Computed substitutions in a three-helix minibinder against a Micromonospora anti-sigma factor antagonist

The target was an anti-sigma factor antagonist from Micromonospora, a class of protein that regulates transcription by binding anti-sigma factors. Every structure and every binding effect described here was computed; none was measured.

Target sequence: MSVVGDRFVSMEQRDDRLHMEITVADHAVEMRATGEVDIATVGAFRSALWAAPARPALRLDLSGVSLLSAAGVRALVAAHLRVRARGGELVLLRPDPVVERVLRATGLHRVIPIVDPCSDRELVPC

The starting design was a 66-residue minibinder that met the target through its first and third helices.

Starting design: SRERRREILARMLELSDKAERGEMTEEDREEFERLAREFREGLGSFSEEERVIGIVLIQLYEEEQQ

Predicted starting complex, target first:
Amino acid sequence: MSVVGDRFVSMEQRDDRLHMEITVADHAVEMRATGEVDIATVGAFRSALWAAPARPALRLDLSGVSLLSAAGVRALVAAHLRVRARGGELVLLRPDPVVERVLRATGLHRVIPIVDPCSDRELVPC
Amino acid sequence: SRERRREILARMLELSDKAERGEMTEEDREEFERLAREFREGLGSFSEEERVIGIVLIQLYEEEQQ
């Protein structure tokens, strides 16, 4: 795990079908979601997104997410607007094809940046 | 106005959150539907991003009313 400066915070939130990993650095909050985001798990998803401190970037890795329901879509809209109001940018990383289809069908791909970096060490497109 | 457009979207999001929690009153539903009508009537004045967000919130609301 790579950290920025001499400060980091890692937090885990679990529900039966959703696991959230959070790392806080000076310039970004890095999050990874694993599992399913639906009405039963969205509370944990929202709580993690809400708990993120304000940083220039909130990077949410969706590569482990197998399902994104309507509740998950609403949570992403809310997070996008909140991060924007605090001067930052929400970025979605590596959504699996099923999740990416949901993001495209709703049109969110046009308002929340989606990144699929070519390198595991880089969160910016190559 | 720009301030009114932001107010419409922010309030629609608040009401959408209430709907998810099962806390919408009839007054809240009437307010959401009034805001959605105002959004649609003024659609051309919203930015592309705002249009996407508003449309998503309306779609989610309509799915919850089934």
């Amino acid at each position: 795990m790579s950290v920025v400066g001499d400060r980091f915070v890692s937090m885990e939130q679990r529900d039966d079908r959703l696991h959230m990993e959070i790392t806080v650095a000076d310039h970004a909050v890095e999050m990874r979601a694993t599992g399913e985001v639906d009405i039963a798990t969205v509370g944990a998803f929202r709580s993690a997104l809400w708990a993120a401190p304000a940083r220039p970037a909130l990077r949410l890795d969706l590569s482990g997410v197998s399902l994104l329901s309507a509740a998950g879509v609403r949570a992403l809209v809310a997070a996008h607007l909140r991060v924007r109001a605090r001067g930052g940018e929400l970025v979605l990383l590596r959504p699996d094809p099923v999740v990416e289809r949901v993001l495209r069908a709703t049109g969110l791909h046009r308002v929340i940046p989606i990144v699929d970096p070519c390198s595991d060490r880089e969160l910016v497109p190559c | 106005s720009r301030e009114r457009r932001r107010e419409i979207l922010a309030r629609m999001l608040e009401l959408s959150d209430k709907a998810e929690r099962g806390e919408m009153t009839e007054e809240d539903r009437e307010e959401f539907e009034r805001l959605a009508r105002e959004f649609r009537e003024g659609l051309g004045s919203f930015s592309e991003e705002e249009r996407v967000i508003g449309i998503v919130l309306i779609q989610l609301y309509e799915e919850e009313q089934q």

The target surface it covered combined nonpolar residues (Ile39, Val42, Ala70, Ala71, Val73, Val77, Ala78, Leu81, Val111) with several arginines (Arg46, Arg74, Arg84, Arg110). On helix 1 of the binder, Leu13 lay against target Ala78, Ser16 hydrogen-bonded to Arg74, and Asp17 and Glu20 formed salt bridges with target arginines. On helix 3, Val52, Ile53, Val56 and Leu60 supplied nonpolar contacts, while Glu48, Glu49 and Glu64 paired with Arg110, Arg84 and Arg74. Each candidate below was compared with the baseline, meaning the best design up to that point.

The first candidate carried p.Glu20Tyr on helix 1. In the baseline, Glu20 formed salt bridges with target Arg46 and Arg74 and also lay against Ile39, Ala71 and Arg74. Predicted binding was reduced, and the baseline was kept. Tyr20 rested on Val42 and Arg74, but it carries no negative charge, so the loss of both salt bridges probably outweighed the new aromatic contact.

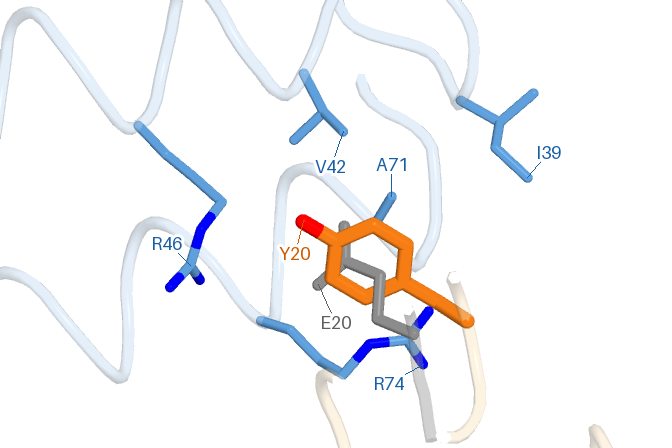
Close-up of p.Glu20Tyr, with the old side chain in gray, the new one in orange and target residues Ile39, Val42, Arg46, Ala71 and Arg74 in blue. The close-ups each come from a single predicted structure, whose polar contacts are dashed; the discussion ignores those that don't recur across predictions.

The next candidate shortened a nonpolar side chain on helix 3, p.Ile53Val. Ile53 sat against target Leu81. The modelled interface deteriorated, and the substitution was dropped. Val53 still touched Leu81, but neighbouring Val52 lost its contact with Gly107. The likely cause is that the smaller side chain filled less of the nonpolar contact.

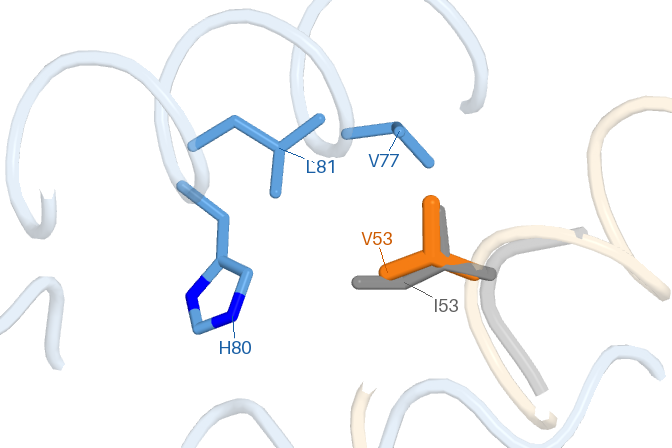
Close-up of p.Ile53Val near target residues Val77, His80 and Leu81.

At the adjacent position, p.Val52Leu replaced a valine that packed on target Gly107 and Val111. Predicted binding was again reduced, so Val52 stayed. Leu52 reached Arg110 and Val111 but not Gly107, and two neighbours lost contacts: Glu49 with Val111, and Val56 with Thr106. The differently shaped leucine seems to have disturbed the surrounding fit.

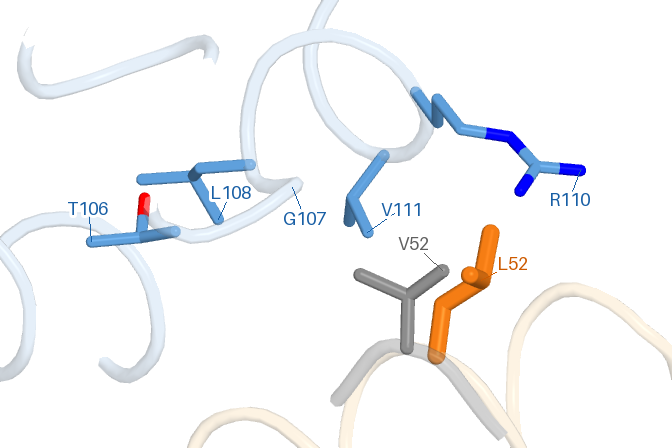
Close-up of p.Val52Leu near target residues Thr106, Gly107, Leu108, Arg110 and Val111.

Three helix 3 substitutions were then combined: p.Ile53Gln, p.Val56Gln and p.Leu60Trp. The original residues touched target Leu81 (Ile53), Thr106 (Val56), and Ala70 with Arg74 (Leu60). The modelled interface deteriorated severely, and none of the three was retained. The binder could no longer be placed with confidence, so no new contacts can be described. Putting polar glutamines at two nonpolar contact points is a plausible cause, but the effects of the three changes cannot be separated.

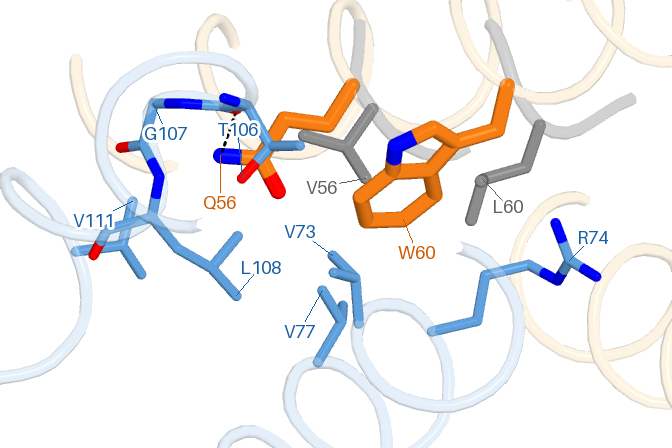
Close-up of p.Leu60Trp and p.Val56Gln near target residues Val73, Arg74, Val77, Thr106, Gly107, Leu108 and Val111.

Position 53 was next changed alone, p.Ile53Lys, again replacing the isoleucine that lay on Leu81. Predicted binding was greatly reduced, and Ile53 remained. Here too the model gave no dependable placement. A positive charge is a poor match for nonpolar Leu81, and probably also for a surface already rich in arginine.

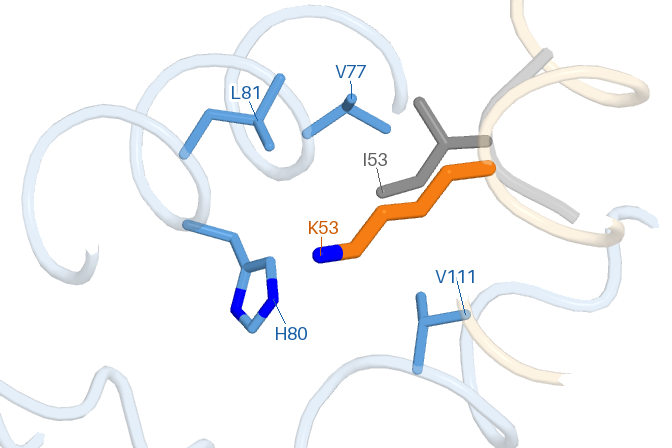
Close-up of p.Ile53Lys near target residues Val77, His80, Leu81 and Val111.

The following candidate, p.Leu60Tyr, altered a helix 3 leucine that contacted target Ala70 and Arg74. The modelled interface deteriorated, and the baseline stood. Tyr60 lay against Arg46 and Arg74, no longer touching Ala70, and Glu20 lost its packing on Arg74. The bulkier aromatic ring may have intruded on the space Glu20 used.

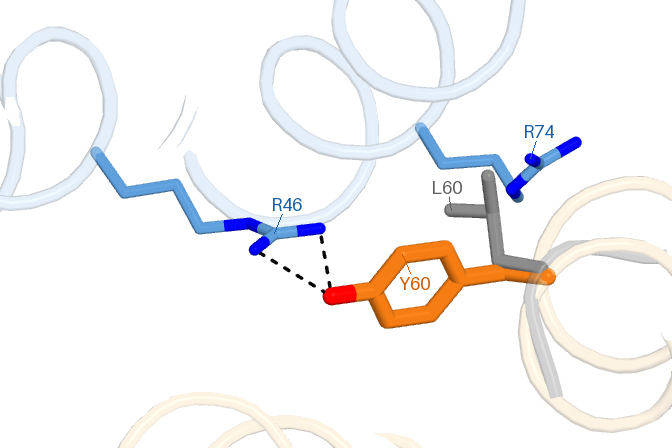
Close-up of p.Leu60Tyr, with the old binder laid onto the new pose, near target residues Arg46 and Arg74.

In p.Val56Ile, a helix 3 valine resting on target Thr106 was lengthened by one carbon. Predicted binding was improved, and Ile56 was carried into the baseline. The new side chain kept Thr106 and added Leu108, which suggests that this nonpolar spot had room for a slightly larger residue.

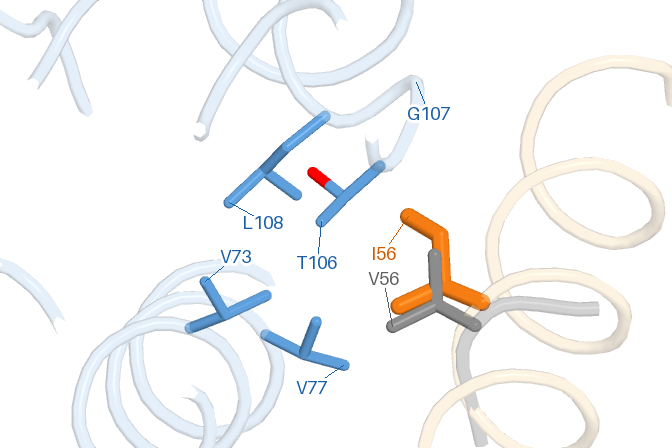
Close-up of p.Val56Ile near target residues Val73, Val77, Thr106, Gly107 and Leu108.

Attention returned to helix 1 with p.Glu20Ile, which replaced the glutamate bridging Arg46 and Arg74. Predicted binding was greatly reduced, and Glu20 was kept. Ile20 touched only Arg74, and the binder's own Arg21 now lay close to target Arg46, two like charges side by side. As with tyrosine at this position, the loss of negative charge is the probable reason.

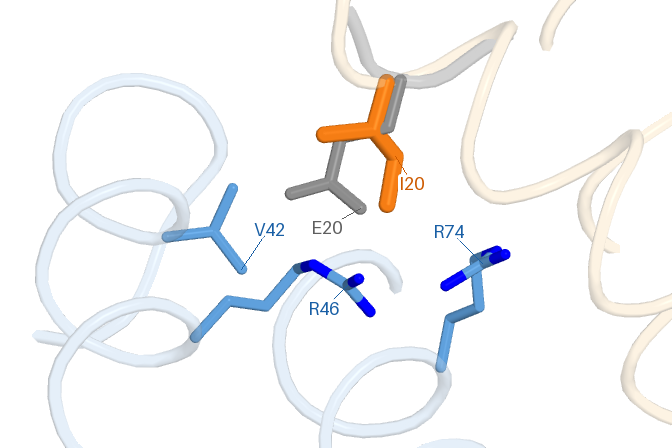
Close-up of p.Glu20Ile, with the old binder laid onto the new pose, near target residues Val42, Arg46 and Arg74.

One helical turn earlier, p.Asp17Glu exchanged one acid for a longer one; Asp17 had formed a salt bridge with target Arg46. The modelled interface improved by a wide margin, and Glu17 joined the baseline. In this model Glu17 packed on Arg74. Its extra length, with the charge preserved, may suit an arginine-rich patch, though the listed contacts alone do not account for so large a gain.

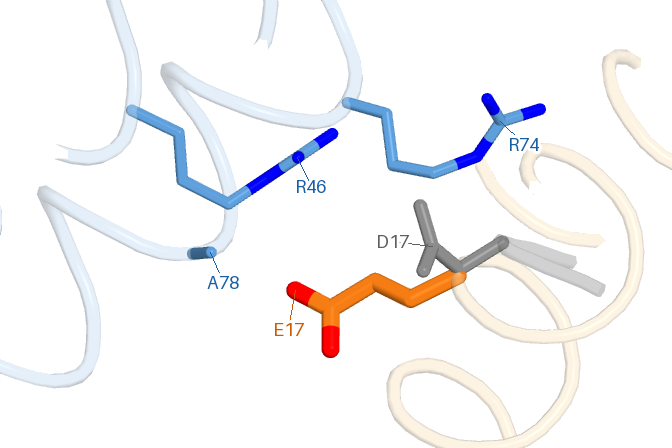
Close-up of p.Asp17Glu near target residues Arg46, Arg74 and Ala78.

Another three-part candidate joined p.Arg6Phe and p.Leu13Ser on helix 1 with p.Leu60Gly on helix 3. Arg6 had no steady contact with the target, Leu13 packed on Ala78, and Leu60 packed on Ala70 and Arg74. Predicted binding was improved, and all three substitutions entered the baseline. Phe6 settled against Leu81 and Ala85, while Ser13 and Gly60 made only slight contacts. Elsewhere, Ile53 and Leu57 gained Val77 and Ile56 gained Val73, whereas Glu49 lost its contacts with His80. The nonpolar Phe6 contact may have helped, but no single change can be credited.

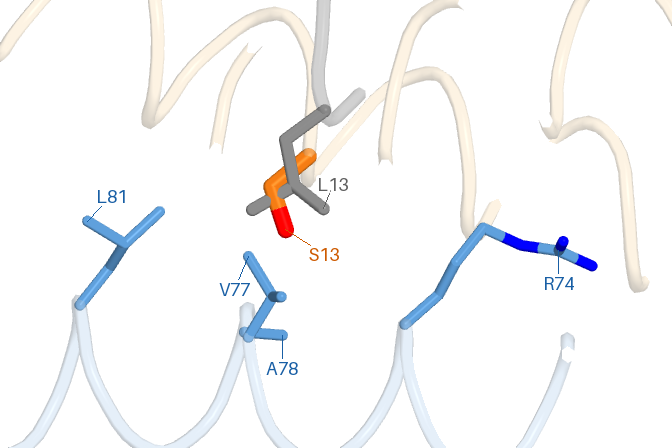
Close-up of p.Leu13Ser near target residues Arg74, Val77, Ala78 and Leu81.

The next candidate combined p.Gly42Asn and p.Leu43Ile on helix 2 with p.Glu49Ser on helix 3. Gly42 and Leu43 made no steady target contact; Glu49 formed a salt bridge with Arg84 and packed on Val111. Predicted binding was essentially unchanged, and the baseline was not replaced. The helix 2 residues still had no steady contact. Ser49 stayed on Val111, and its side chain hydrogen-bonded to the backbone of Arg110, which may have offset the lost salt bridge.

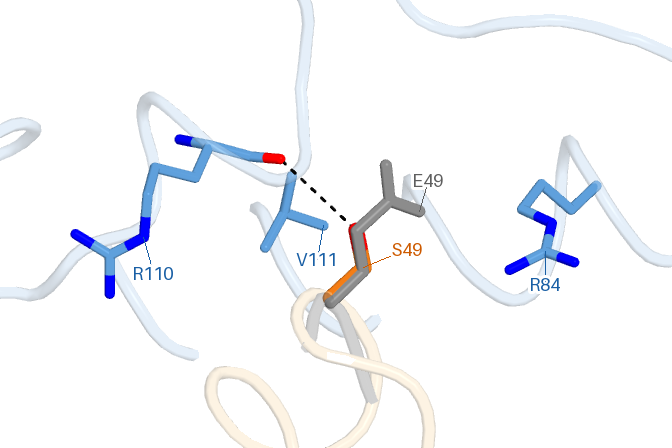
Close-up of p.Glu49Ser near target residues Arg84, Arg110 and Val111.

Position 52 was revisited with p.Val52Ile, the valine again lying on target Gly107 and Val111. Predicted binding was about the same, and Val52 was retained. Ile52 kept both contacts and added Arg110. Unlike leucine, isoleucine shares valine's branching next to the backbone, which may be why it was tolerated.

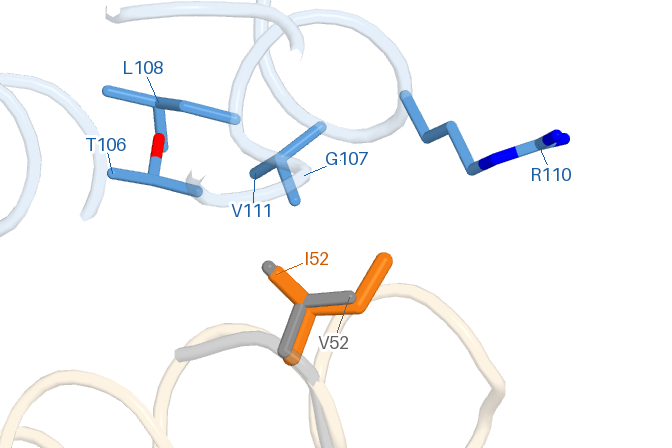
Close-up of p.Val52Ile near target residues Thr106, Gly107, Leu108, Arg110 and Val111.

A further combination comprised p.Glu17Asp, p.Glu49Gln and p.Leu57Met. In the baseline, Glu17 packed on and formed a salt bridge with Arg46, Glu49 paired with Arg84 and touched Val111, and Leu57 lay on Val77. The modelled interface deteriorated severely, and all three were rejected. Asp17 nevertheless kept its Arg46 contacts, Gln49 bonded to the backbone of Arg110 and packed on Arg110 and Val111, and Met57 touched Arg74 and Val77. Phe6 lost Leu81. These contacts do not explain the size of the loss, nor which substitution caused it.

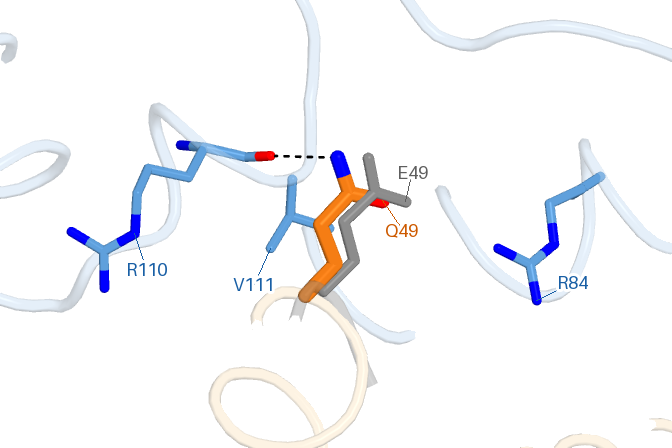
Close-up of p.Glu49Gln near target residues Arg84, Arg110 and Val111.

p.Glu17Asp appeared again alongside p.Phe6Tyr and p.Glu49Asp. Phe6 packed on Leu81 and Ala85, and the two glutamates held Arg46 and Arg84 as before. Predicted binding was greatly reduced, and the baseline persisted. Tyr6 touched only Ala85, Asp17 merely grazed Arg46 and Ala78, and Asp49 kept Val111 but not the Arg84 salt bridge. Shorter acids probably reached the arginines less well, although the three effects remain entangled.

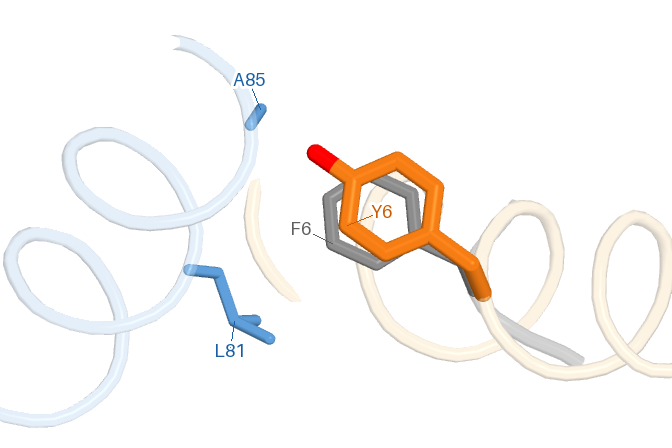
Close-up of p.Phe6Tyr near target residues Leu81 and Ala85.

Near the start of helix 1, p.Glu3Arg reversed the charge of a residue with no steady target contact. Predicted binding was unchanged in any meaningful way, and Glu3 was kept. Arg3 made no steady contact either, consistent with a position outside the interface.

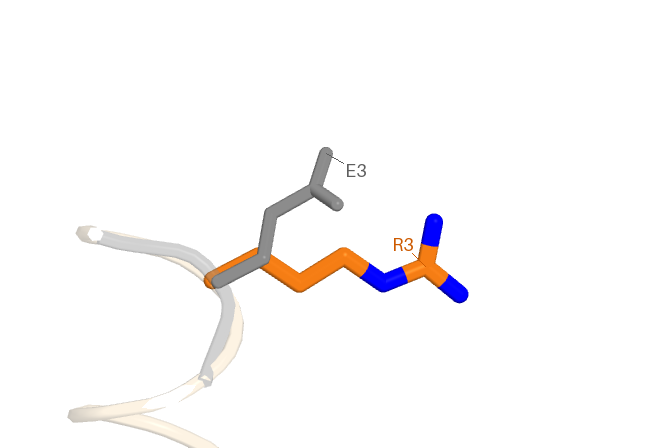
Close-up of p.Glu3Arg, where no target residue is close enough to be drawn.

p.Glu49Ser was then modelled alone, removing the salt bridge with Arg84. Predicted binding held level, and Glu49 stayed in the baseline. Ser49 again packed on Val111 and hydrogen-bonded through its side chain to the backbone of Arg110, which supports the view that this contact can stand in for the salt bridge.

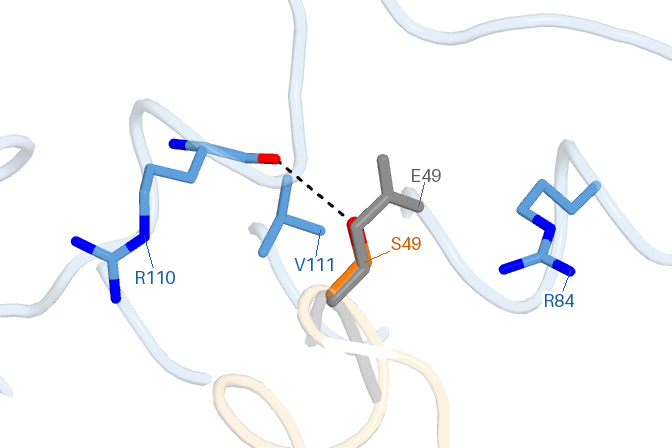
Close-up of p.Glu49Ser, modelled alone, near target residues Arg84, Arg110 and Val111.

Another candidate united p.Ser13Ala, p.Ser16Phe and p.Glu64Ile. Ser13 lightly touched Ala78 and Leu81, Ser16 grazed Arg74, and Glu64 formed a salt bridge with Arg74. The modelled interface deteriorated severely, and the baseline was left as it was. Phe16 packed on Arg74, Ala13 only brushed Leu81, and Ile64 had no steady contact. The salt bridges from both Glu64 and Glu20 to Arg74 disappeared, a likely contributor, though the share of each substitution is unknown.

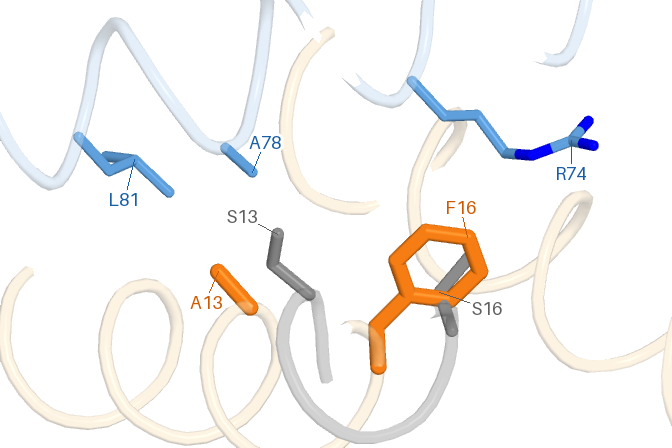
Close-up of p.Ser13Ala and p.Ser16Phe near target residues Arg74, Ala78 and Leu81.

The best design overall was therefore the baseline carrying Phe6, Ser13, Glu17, Ile56 and Gly60, with a predicted interface far better than that of the starting design.

Best design: SRERRFEILARMSELSEKAERGEMTEEDREEFERLAREFREGLGSFSEEERVIGIILIQGYEEEQQ

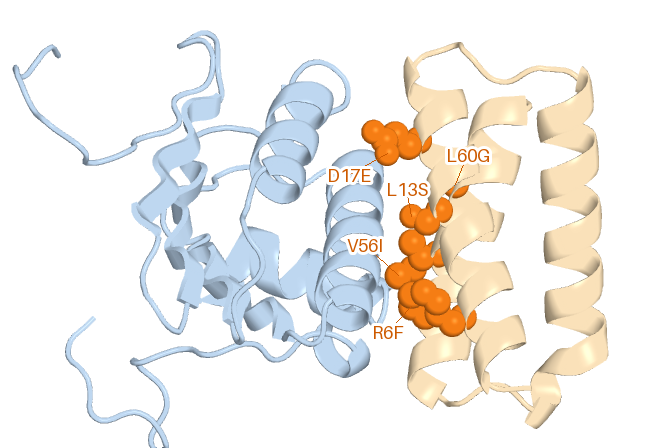
The whole complex, with the target in pale blue, the binder in pale orange and the side chains that differ from the start shown as orange spheres.

Taken together, the predictions favored a binder that set acids against the target's arginines and compact nonpolar side chains against its nonpolar patches. On helix 1, position 20 called for glutamate facing Arg46 and Arg74; tyrosine and isoleucine were both unfavorable there. Position 17 favored glutamate over aspartate when changed alone, and both combinations that restored aspartate fared badly. Glu64 also paired with Arg74, but its replacement was modelled only in a combination.

On helix 3, position 53 favored isoleucine beside Leu81 and Val77: valine was weaker, and lysine was strongly disfavored. Position 52 accepted valine or isoleucine, but not leucine, against Gly107 and Val111. Position 56 favored isoleucine over valine near Thr106. Position 49 was more forgiving, since serine matched glutamate. Phe6 against Leu81 and Ala85, with Ser13 and Gly60, belonged to a favorable set whose individual contributions remain unresolved; tyrosine at position 60 was unfavorable when Leu60 was the baseline. The predictions thus advised against removing the negative charge at position 20 or placing a positive charge at position 53. Whether any of these designs binds the real target remains unknown.